Target, a bacterial DUF2274 domain-containing protein: MDVDETRPGEFRVTVSEGKSRSTHTVTVDPAYARRLGGDAVDAAALVRRSFEFLLEREPKESILGTFALPVIGRYFPEYEREIARRLGG

Starting antibody Fv: VH: EVQLLESGGGLVQPGGSLRLSCAASGFTFSKYAMNWVRQAPGKGLEWVSSIFRSGDDTYYADSLKGRFTISRDNSKNTLYLQMNSLRAEDTAVYYCARSRFFYLDIWGQGTLVTVSS VL: QSVLTQPPSASGTPGQRVTISCTGTSSINLGGVDVSWYQQLPGTAPKLLIYGENPSPSGVPNRFSGSKSGTSASLAISGLRSEDFADYYCGTIDLTLFTHVFGGGTRLEIK

Structure prediction before any mutation:
């Protein structure tokens, strides 16, 4: 999985599984990232950990192609608690 | 086998009520958002309502607000649609559908609701 | 009415490639959101064909594919077959309001 910041607060995520790949565009508000991972949070790491969380639950083809990061918590109520734990650990 | 089976449709007079049910099997029902989509005879698909995993997070098409209530019982693997104050324009086949995010990946075969004097 | 516009019909002959368009309004920029496609064979329930831009969920042939450009999305069907006679719907979601919308549908005829 590759995570690249293509412009400030916007990330391209590429997920590869054998011969198939998916691409996703994710936006991250800095204040939201700090709320989850603290003042020194790496937004790219937050996005990577978020996709690891999603891929445990969904095939890459089901994951939204374009979304703001907080949308995950609407579909998965446990997301914010789980991702904060994974970032802090 | 993943299946959704709707029931509770039928003939009802204007102003009446019906409760639709959708029985789910072959998957962990509590892990998915669920939806109702309807199709009037000869017309296209119209999203009616969605309910997220816990049952507390519900959404409705603007044209239906206040008349329909979506609910779920995760212990019974069942989705519900309570329809009140029914009108002729509510006549449709009502489909139950499972979401992966917003993609409606599994559909039932539908139940017909006819609202007529 | 529908905020997603599809042509009401399309046609092709066996073996041909056709495309079905789905265009959003100014309030729905399809280039910036996911679009799904559904097939409804006569007398049956709809079936999901396309997740966003992924052409083949389980059980869907590779000859079905989806794409997006600007304010539009397209379903492409190559190698048309008589069993492709159906209605095709695009769908999307407003991720702020979590309201769903479908296009008006396109009837594909095989001649």
């Amino acid at each position: 999985m590759d995570v690249d910041e293509t412009r400030p607060g916007e990330f391209r995520v590429t997920v590869s599984e054998g011969k198939s790949r998916s691409t996703h565009t994710v936006t991250v508000d800095p204040a939201y990232a700090r709320r989850l991972g603290g003042d020194a949070v790496d937004a790219a790491a937050l996005v990577r950990r978020s996709f690891e969380f999603l891929l445990e639950r969904e095939p890459k083809e089901s994951i939204l192609g374009t979304f703001a990061l907080p949308v995950i918590g609407r579909y998965f109520p446990e997301y914010e608690r789980e991702i904060a734990r994974r970032l802090g650990g | 086998e993943v299946q959704l089976l709707e029931s509770g449709g039928g003939l009802v007079q204007p102003g009446g009520s019906l409760r639709l049910s959708c029985a789910a099997s072959g998957f962990t029902f509590s892990k998915y958002a669920m939806n109702w989509v309807r199709q009037a005879p000869g017309k296209g698909l119209e999203w009616v309502s969605s309910i997220f995993r816990s049952g507390d997070d519900t959404y409705y098409a603007d044209s239906l607000k206040g008349r329909f209530t979506i609910s779920r019982d995760n212990s019974k693997n069942t989705l519900y649609l309570q329809m009140n104050s029914l009108r002729a324009e509510d006549t449709a086949v009502y489909y139950c559908a499972r979401s992966r995010f917003f993609y409606l990946d599994i559909w039932g075969q539908g139940t017909l609701v006819t609202v007529s004097s | 009415q529908s905020v997603l516009t599809q042509p009401p019909s399309a046609s092709g002959t066996p073996g041909q490639r056709v495309t079905i368009s789905c265009t959003g309004t100014s309030s729905i920029n399809l280039g910036g959101v996911d679009v799904s496609w559904y097939q409804q064979l006569p007398g049956t329930a709809p079936k999901l064909l396309i997740y966003g831009e992924n052409p083949s969920p389980s059980g869907v042939p590779n000859r079905f594919s989806g794409s997006k450009s600007g304010t539009s999305a397209s379903l492409a069907i190559s190698g048309l077959r008589s069993e492709d006679f159906a209605d095709y719907y695009c769908g999307t979601i407003d991720l702020t309001l979590f309201t769903h919308v479908f296009g008006g549908g396109t009837r594909l005829e095989i001649k």

The site ran from target Leu54 to Glu78, with hydrophobic and aromatic residues (Leu64, Phe67, Tyr75, Phe76) among charged ones (Glu58, Glu61, Arg74, Glu78). Numbering is sequential along each chain. All structures and outcomes were computed, not measured. Each candidate was made from the incumbent, the best design up to that point.

## Candidate 1

Heavy-chain D57G removed a salt bridge to target Arg74, and heavy-chain F101R replaced a ring nestled among target Leu54, Glu58, Ser62, Ile63, Leu64, Tyr75 and Phe76. With these edits, the antibody was predicted to grip far worse. It could not be placed reliably, probably in part because a largely hydrophobic pocket accommodates charge poorly.

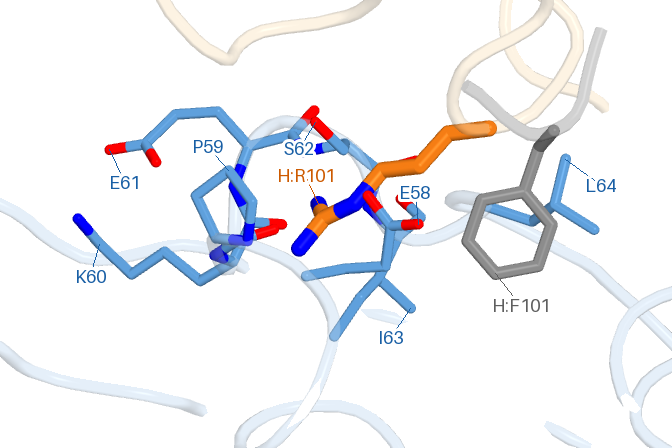
Heavy-chain F101R, laid onto the earlier pose, with the old side chain gray, the new one orange and target Glu58 through Leu64 blue. In every panel, a dashed line is a polar contact in that particular model; the text counts only contacts that most of the models share.

## Candidate 2

Light-chain D34H altered an aspartate that touched target Leu64 and hydrogen-bonded to the Gly65 backbone; light-chain Y51R altered a framework tyrosine against target Glu61. Modelling indicated a much weaker interface. No dependable binding mode emerged, perhaps because histidine could not reproduce the aspartate's backbone bond.

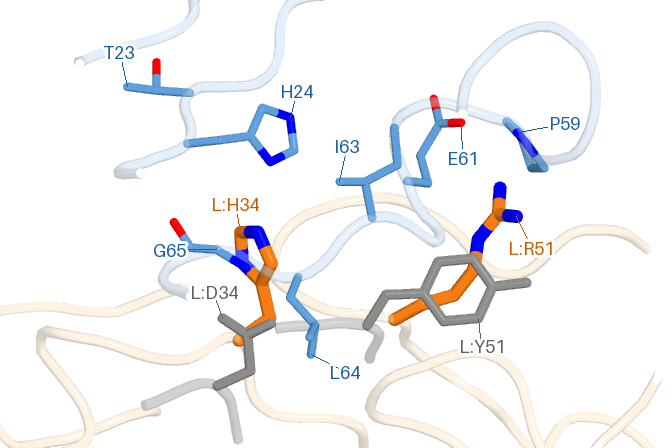
Light-chain D34H and Y51R, with target Glu61, Leu64 and Gly65.

## Candidate 3

Heavy-chain G55P and light-chain G32D replaced two glycines, the first without lasting target contact and the second grazing target Thr66. The predicted result was a large improvement in binding, and this became the incumbent. Neither residue gained contacts, and heavy-chain Phe52 lost target Arg74, so contacts did not explain the gain. Replacing flexible glycines may have steadied the loops.

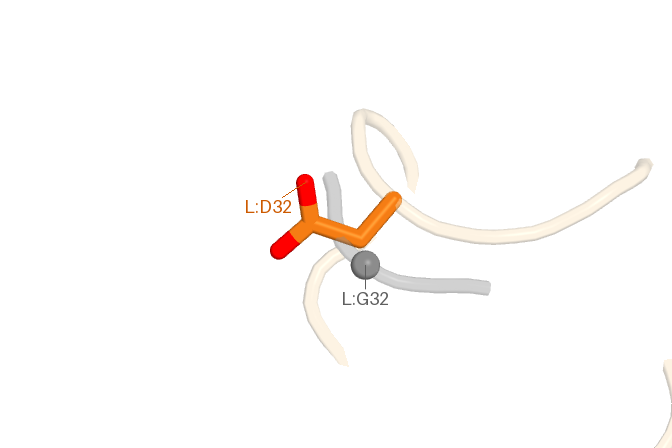
Light-chain G32D, with no target residue near enough to draw.

## Candidate 4

Heavy-chain F52E and F101N removed two rings: Phe52 lay against target Tyr75, while Phe101 filled its pocket and bonded to Tyr75 through its backbone. Predicted binding was far worse than the incumbent's. The complex could not be modelled with confidence, and polar side chains were probably poor substitutes for the aromatic surface.

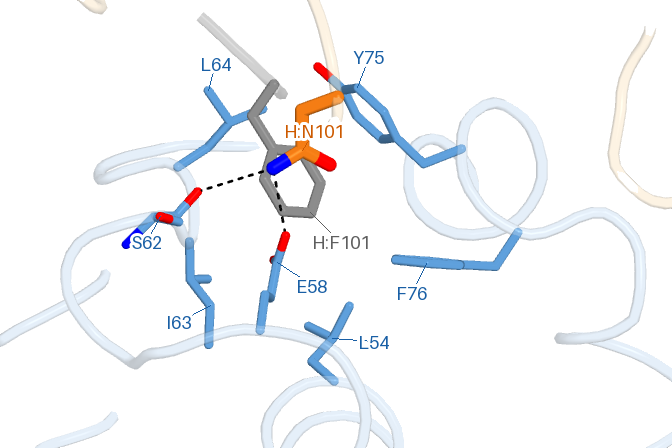
Heavy-chain F101N, with target Leu54, Leu64, Tyr75 and Phe76.

## Candidate 5

Heavy-chain F52M changed the ring against target Tyr75, and light-chain P55N changed a proline lacking persistent target contact. The modelled interface was plausibly more stable, and both edits were carried forward. Methionine kept the Tyr75 contact and asparagine reached target Glu61. Either the flexible fit or the added contact could have helped.

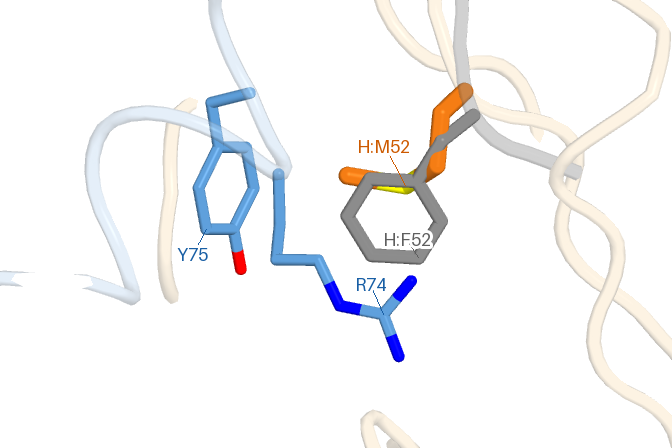
Heavy-chain F52M, with target Arg74 and Tyr75.

## Candidate 6

Heavy-chain R53M replaced an arginine that touched target Pro77 and formed a salt bridge with Glu78; heavy-chain Y59D replaced a tyrosine hydrogen-bonded to target Arg74. With both, the computed grip was worse. Methionine met target Tyr75 instead, and aspartate formed a salt bridge with Arg74, which apparently did not repay the lost interactions.

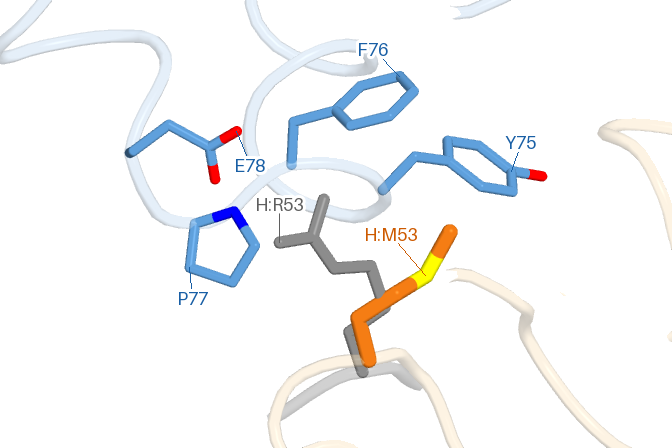
Heavy-chain R53M, with target Tyr75 through Glu78.

## Candidate 7

Heavy-chain R100A removed a salt bridge to target Glu58, and light-chain D34A removed the carboxylate bonded to the target Gly65 backbone. The model indicated a greatly weakened interface. It gave no trustworthy placement, consistent with the loss of polar anchors that alanine cannot replace.

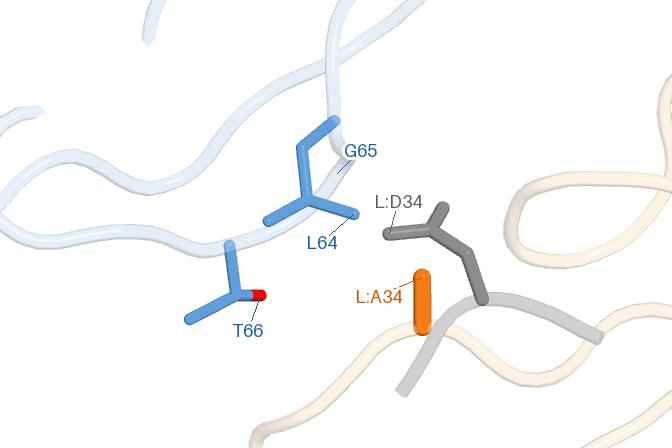
Light-chain D34A, with target Leu64, Gly65 and Thr66.

## Candidate 8

Heavy-chain M52L and F102N changed residues resting against target Tyr75 and Leu64, respectively. Essentially no change in binding was predicted, and the incumbent stayed. Leucine shifted to target Arg74 and asparagine still met Leu64, suggesting that this contact did not require a ring.

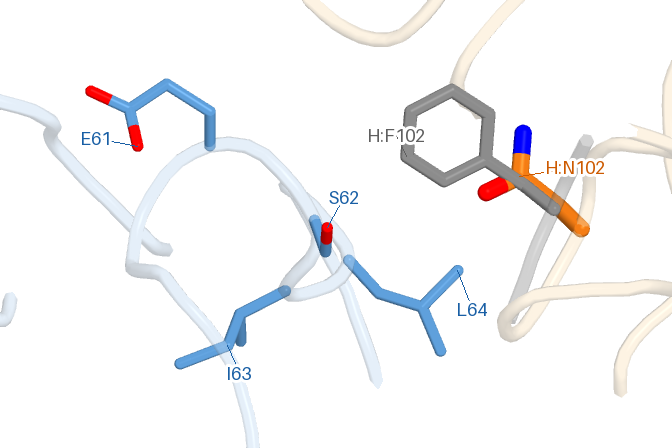
Heavy-chain F102N, with target Glu61 through Leu64.

## Candidate 9

Heavy-chain Y59W and light-chain D34Y enlarged residues hydrogen-bonded to target Arg74 and the Gly65 backbone, respectively. Computed binding fell far below the incumbent's. Each new ring touched the same partner without the hydrogen bond, and light-chain Tyr34 lost target Leu64. Bulk seemingly could not replace polar pairing.

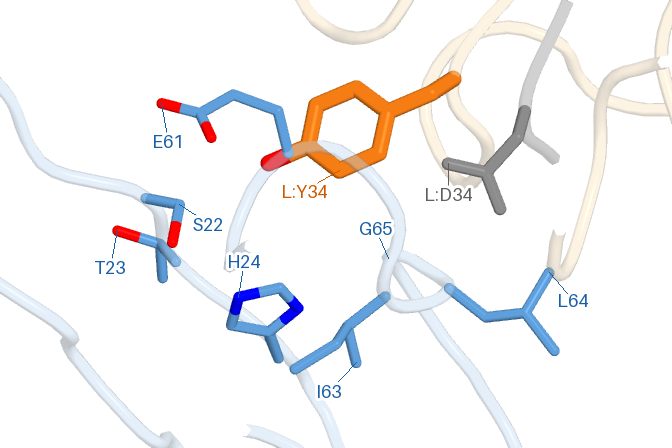
Light-chain D34Y, with target Ile63, Leu64 and Gly65.

## Candidate 10

Heavy-chain R53W replaced the partner of target Pro77 and Glu78, and heavy-chain Y103S replaced a ring that touched and hydrogen-bonded to target Ser62. The modelled interface appeared far less stable. Tryptophan lay against target Arg74, Tyr75 and Pro77 and bonded to the Gly73 and Arg74 backbones, but serine made no lasting contact. Light-chain Asp34 lost its backbone bond and light-chain Tyr51 lost target Glu61, suggesting a costly shift of the whole antibody.

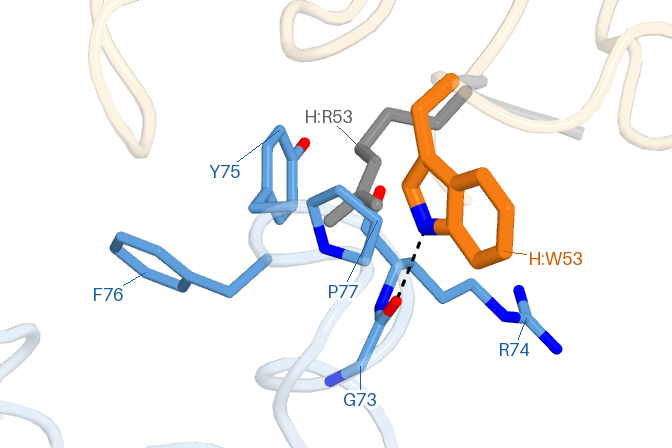
Heavy-chain R53W, with the old binder laid onto the new pose, and target Gly73 through Pro77.

## Candidate 11

Heavy-chain M52N, at the contact with target Tyr75, accompanied heavy-chain R53W, at the contact with target Pro77 and Glu78. This antibody was predicted to grip less well. Tryptophan touched target Tyr75 and Phe76 and bonded to the Tyr75 backbone, but asparagine only skimmed the surface, and heavy-chain Asp57 lost its salt bridge. Poorer packing at heavy-chain position 52 may have contributed.

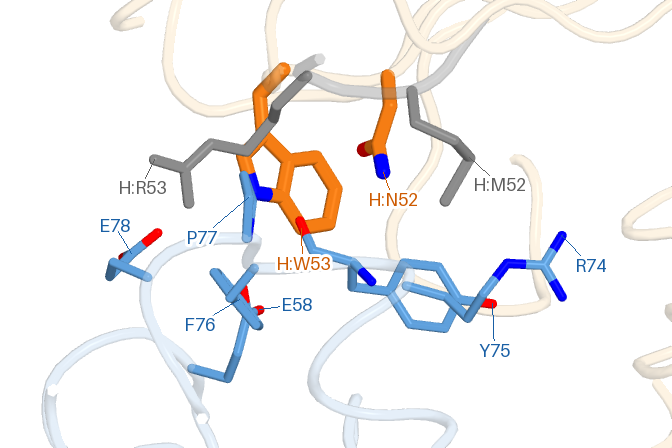
Heavy-chain R53W and M52N, with target Arg74 through Glu78.

## Candidate 12

Heavy-chain F101W enlarged the pocket-filling ring, and light-chain Y51I replaced the tyrosine against target Glu61. According to the model, the interface weakened sharply. Tryptophan stayed in the pocket and reached target Leu54, but lost Ser62, Ile63 and the bond to Tyr75, while isoleucine scarcely reached Glu61. The larger ring may have fitted badly, or the isoleucine been too short.

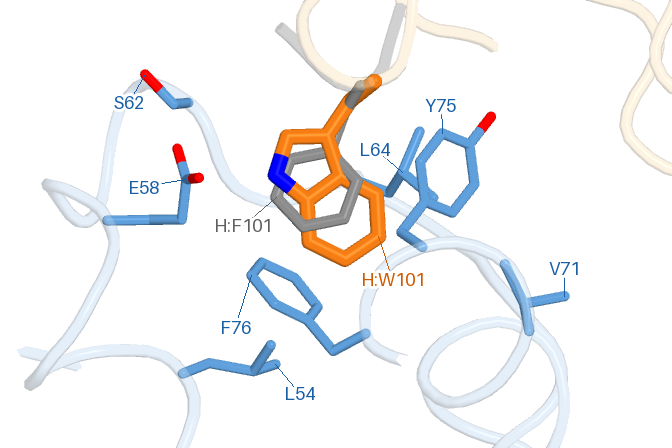
Heavy-chain F101W, with target Leu54, Leu64, Tyr75 and Phe76.

## Candidate 13

Heavy-chain M52L changed a contact with target Tyr75, and light-chain I93L changed a residue brushing target Leu64 and Tyr75. The expected result was about the same binding, so neither edit was kept. Heavy-chain Leu52 touched target Arg74 and Tyr75, light-chain Leu93 remained peripheral, and heavy-chain Phe101 lost its backbone bond. These conservative exchanges probably preserved enough packing.

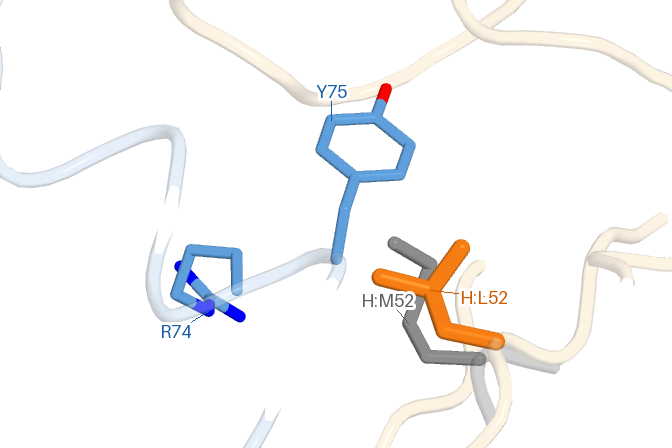
Heavy-chain M52L, with target Arg74 and Tyr75.

## Candidate 14

Heavy-chain R53Q replaced the arginine paired with target Glu78, and heavy-chain Y103I replaced the tyrosine bonded to target Ser62. Predicted binding surpassed the incumbent's, and this candidate took its place. Glutamine touched target Pro77 and bonded to the Tyr75 backbone, while isoleucine kept contact with Ser62. The salt bridges to target Glu78 and Arg74 disappeared, as did the contact of heavy-chain Phe101 with Ser62. A backbone bond without tryptophan's bulk, together with retained packing, may have outweighed those losses.

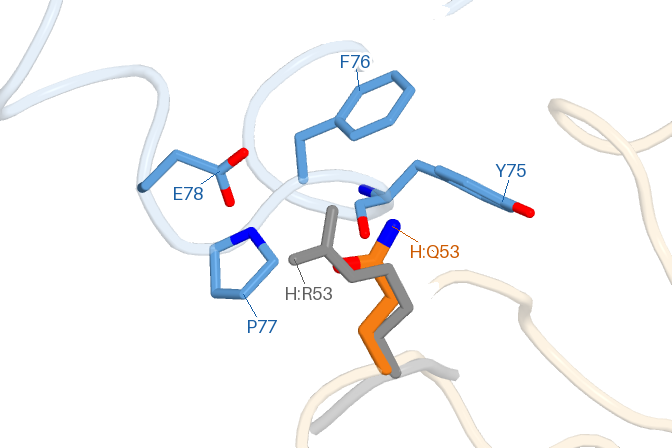
Heavy-chain R53Q, with target Tyr75 through Glu78.

## Candidate 15

Heavy-chain M52Q and D57R changed two residues that now only grazed target Arg74. With them, the predicted grip was far worse. Glutamine bonded to the target Arg74 and Tyr75 backbones, and arginine to that of Gly73. The arginine and heavy-chain Ser54 also touched target Pro77, but light-chain Leu95 lost target Phe67. Positive charge near Arg74 may have cost more than the new bonds returned.

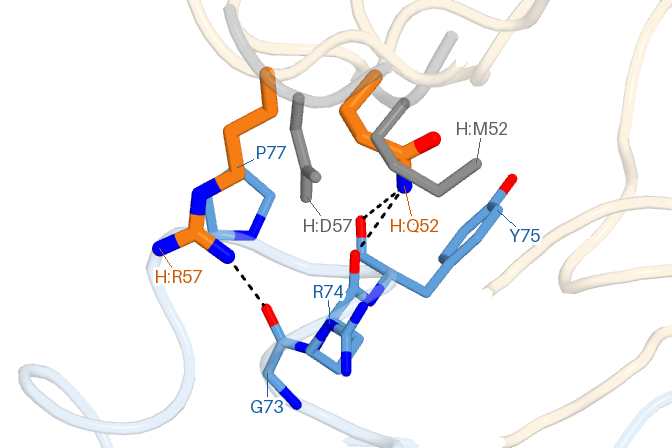
Heavy-chain D57R and M52Q, with target Gly73, Arg74, Tyr75 and Pro77.

## Candidate 16

Heavy-chain K31L and D57Q neutralized residues in marginal contact with target Tyr75 and Arg74, respectively. Modelling pointed to a much weaker interface. Both contacts stayed marginal and did not explain the result, although the aspartate may have attracted Arg74 from a distance.

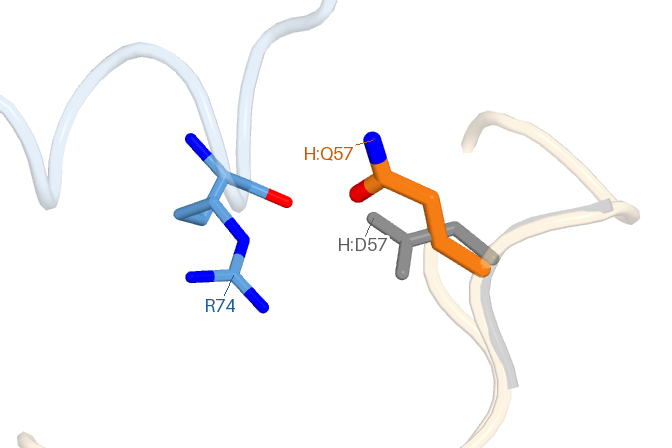
Heavy-chain D57Q, with target Arg74.

## Final design

Candidate 14 was the best overall, with a confidently modelled interface and far better predicted binding than the start. It carried heavy-chain F52M, R53Q, G55P and Y103I, and light-chain G32D and P55N.

Final sequence: VH: EVQLLESGGGLVQPGGSLRLSCAASGFTFSKYAMNWVRQAPGKGLEWVSSIMQSPDDTYYADSLKGRFTISRDNSKNTLYLQMNSLRAEDTAVYYCARSRFFILDIWGQGTLVTVSS VL: QSVLTQPPSASGTPGQRVTISCTGTSSINLGDVDVSWYQQLPGTAPKLLIYGENNSPSGVPNRFSGSKSGTSASLAISGLRSEDFADYYCGTIDLTLFTHVFGGGTRLEIK

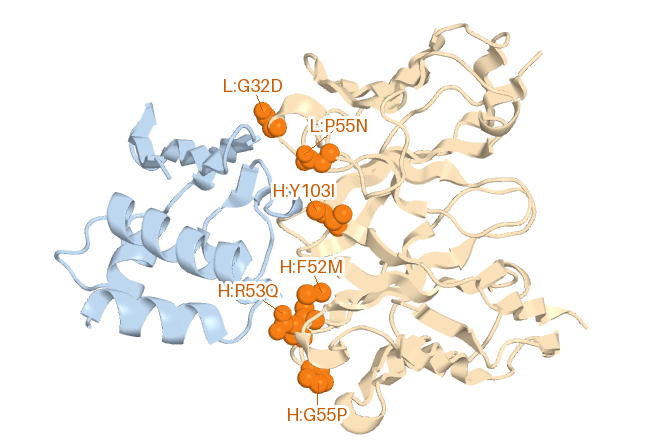
The final complex, with the target pale blue, the binder pale orange and side chains that differ from the start as orange spheres.

Because edits came in pairs, preferences at single positions remained inferences. The predictions favored phenylalanine at heavy-chain 101, in the pocket lined by target Leu64, Tyr75 and Phe76, and aspartate at light-chain 34, against the target Gly65 backbone. Around these, they favored heavy-chain Arg100 opposite target Glu58, light-chain Tyr51 and Asn55 at target Glu61, and retention of heavy-chain Asp57 and Tyr59. Light-chain Leu95 and Phe98 added nonpolar contacts around target Val71 but were never varied.

On the heavy chain, the predictions also favored a hydrophobic residue at 52, glutamine at 53 and enough bulk at 103 to reach target Ser62, while 102 tolerated asparagine. Heavy-chain Pro55 with light-chain Asp32 was strongly preferred to two glycines despite little contact. The predictions disfavored designs with charged, polar or larger residues at heavy-chain 101, or without either anchoring light-chain Asp34 or heavy-chain Asp57, and those that gained heavy-chain contacts at the expense of the light chain's hold.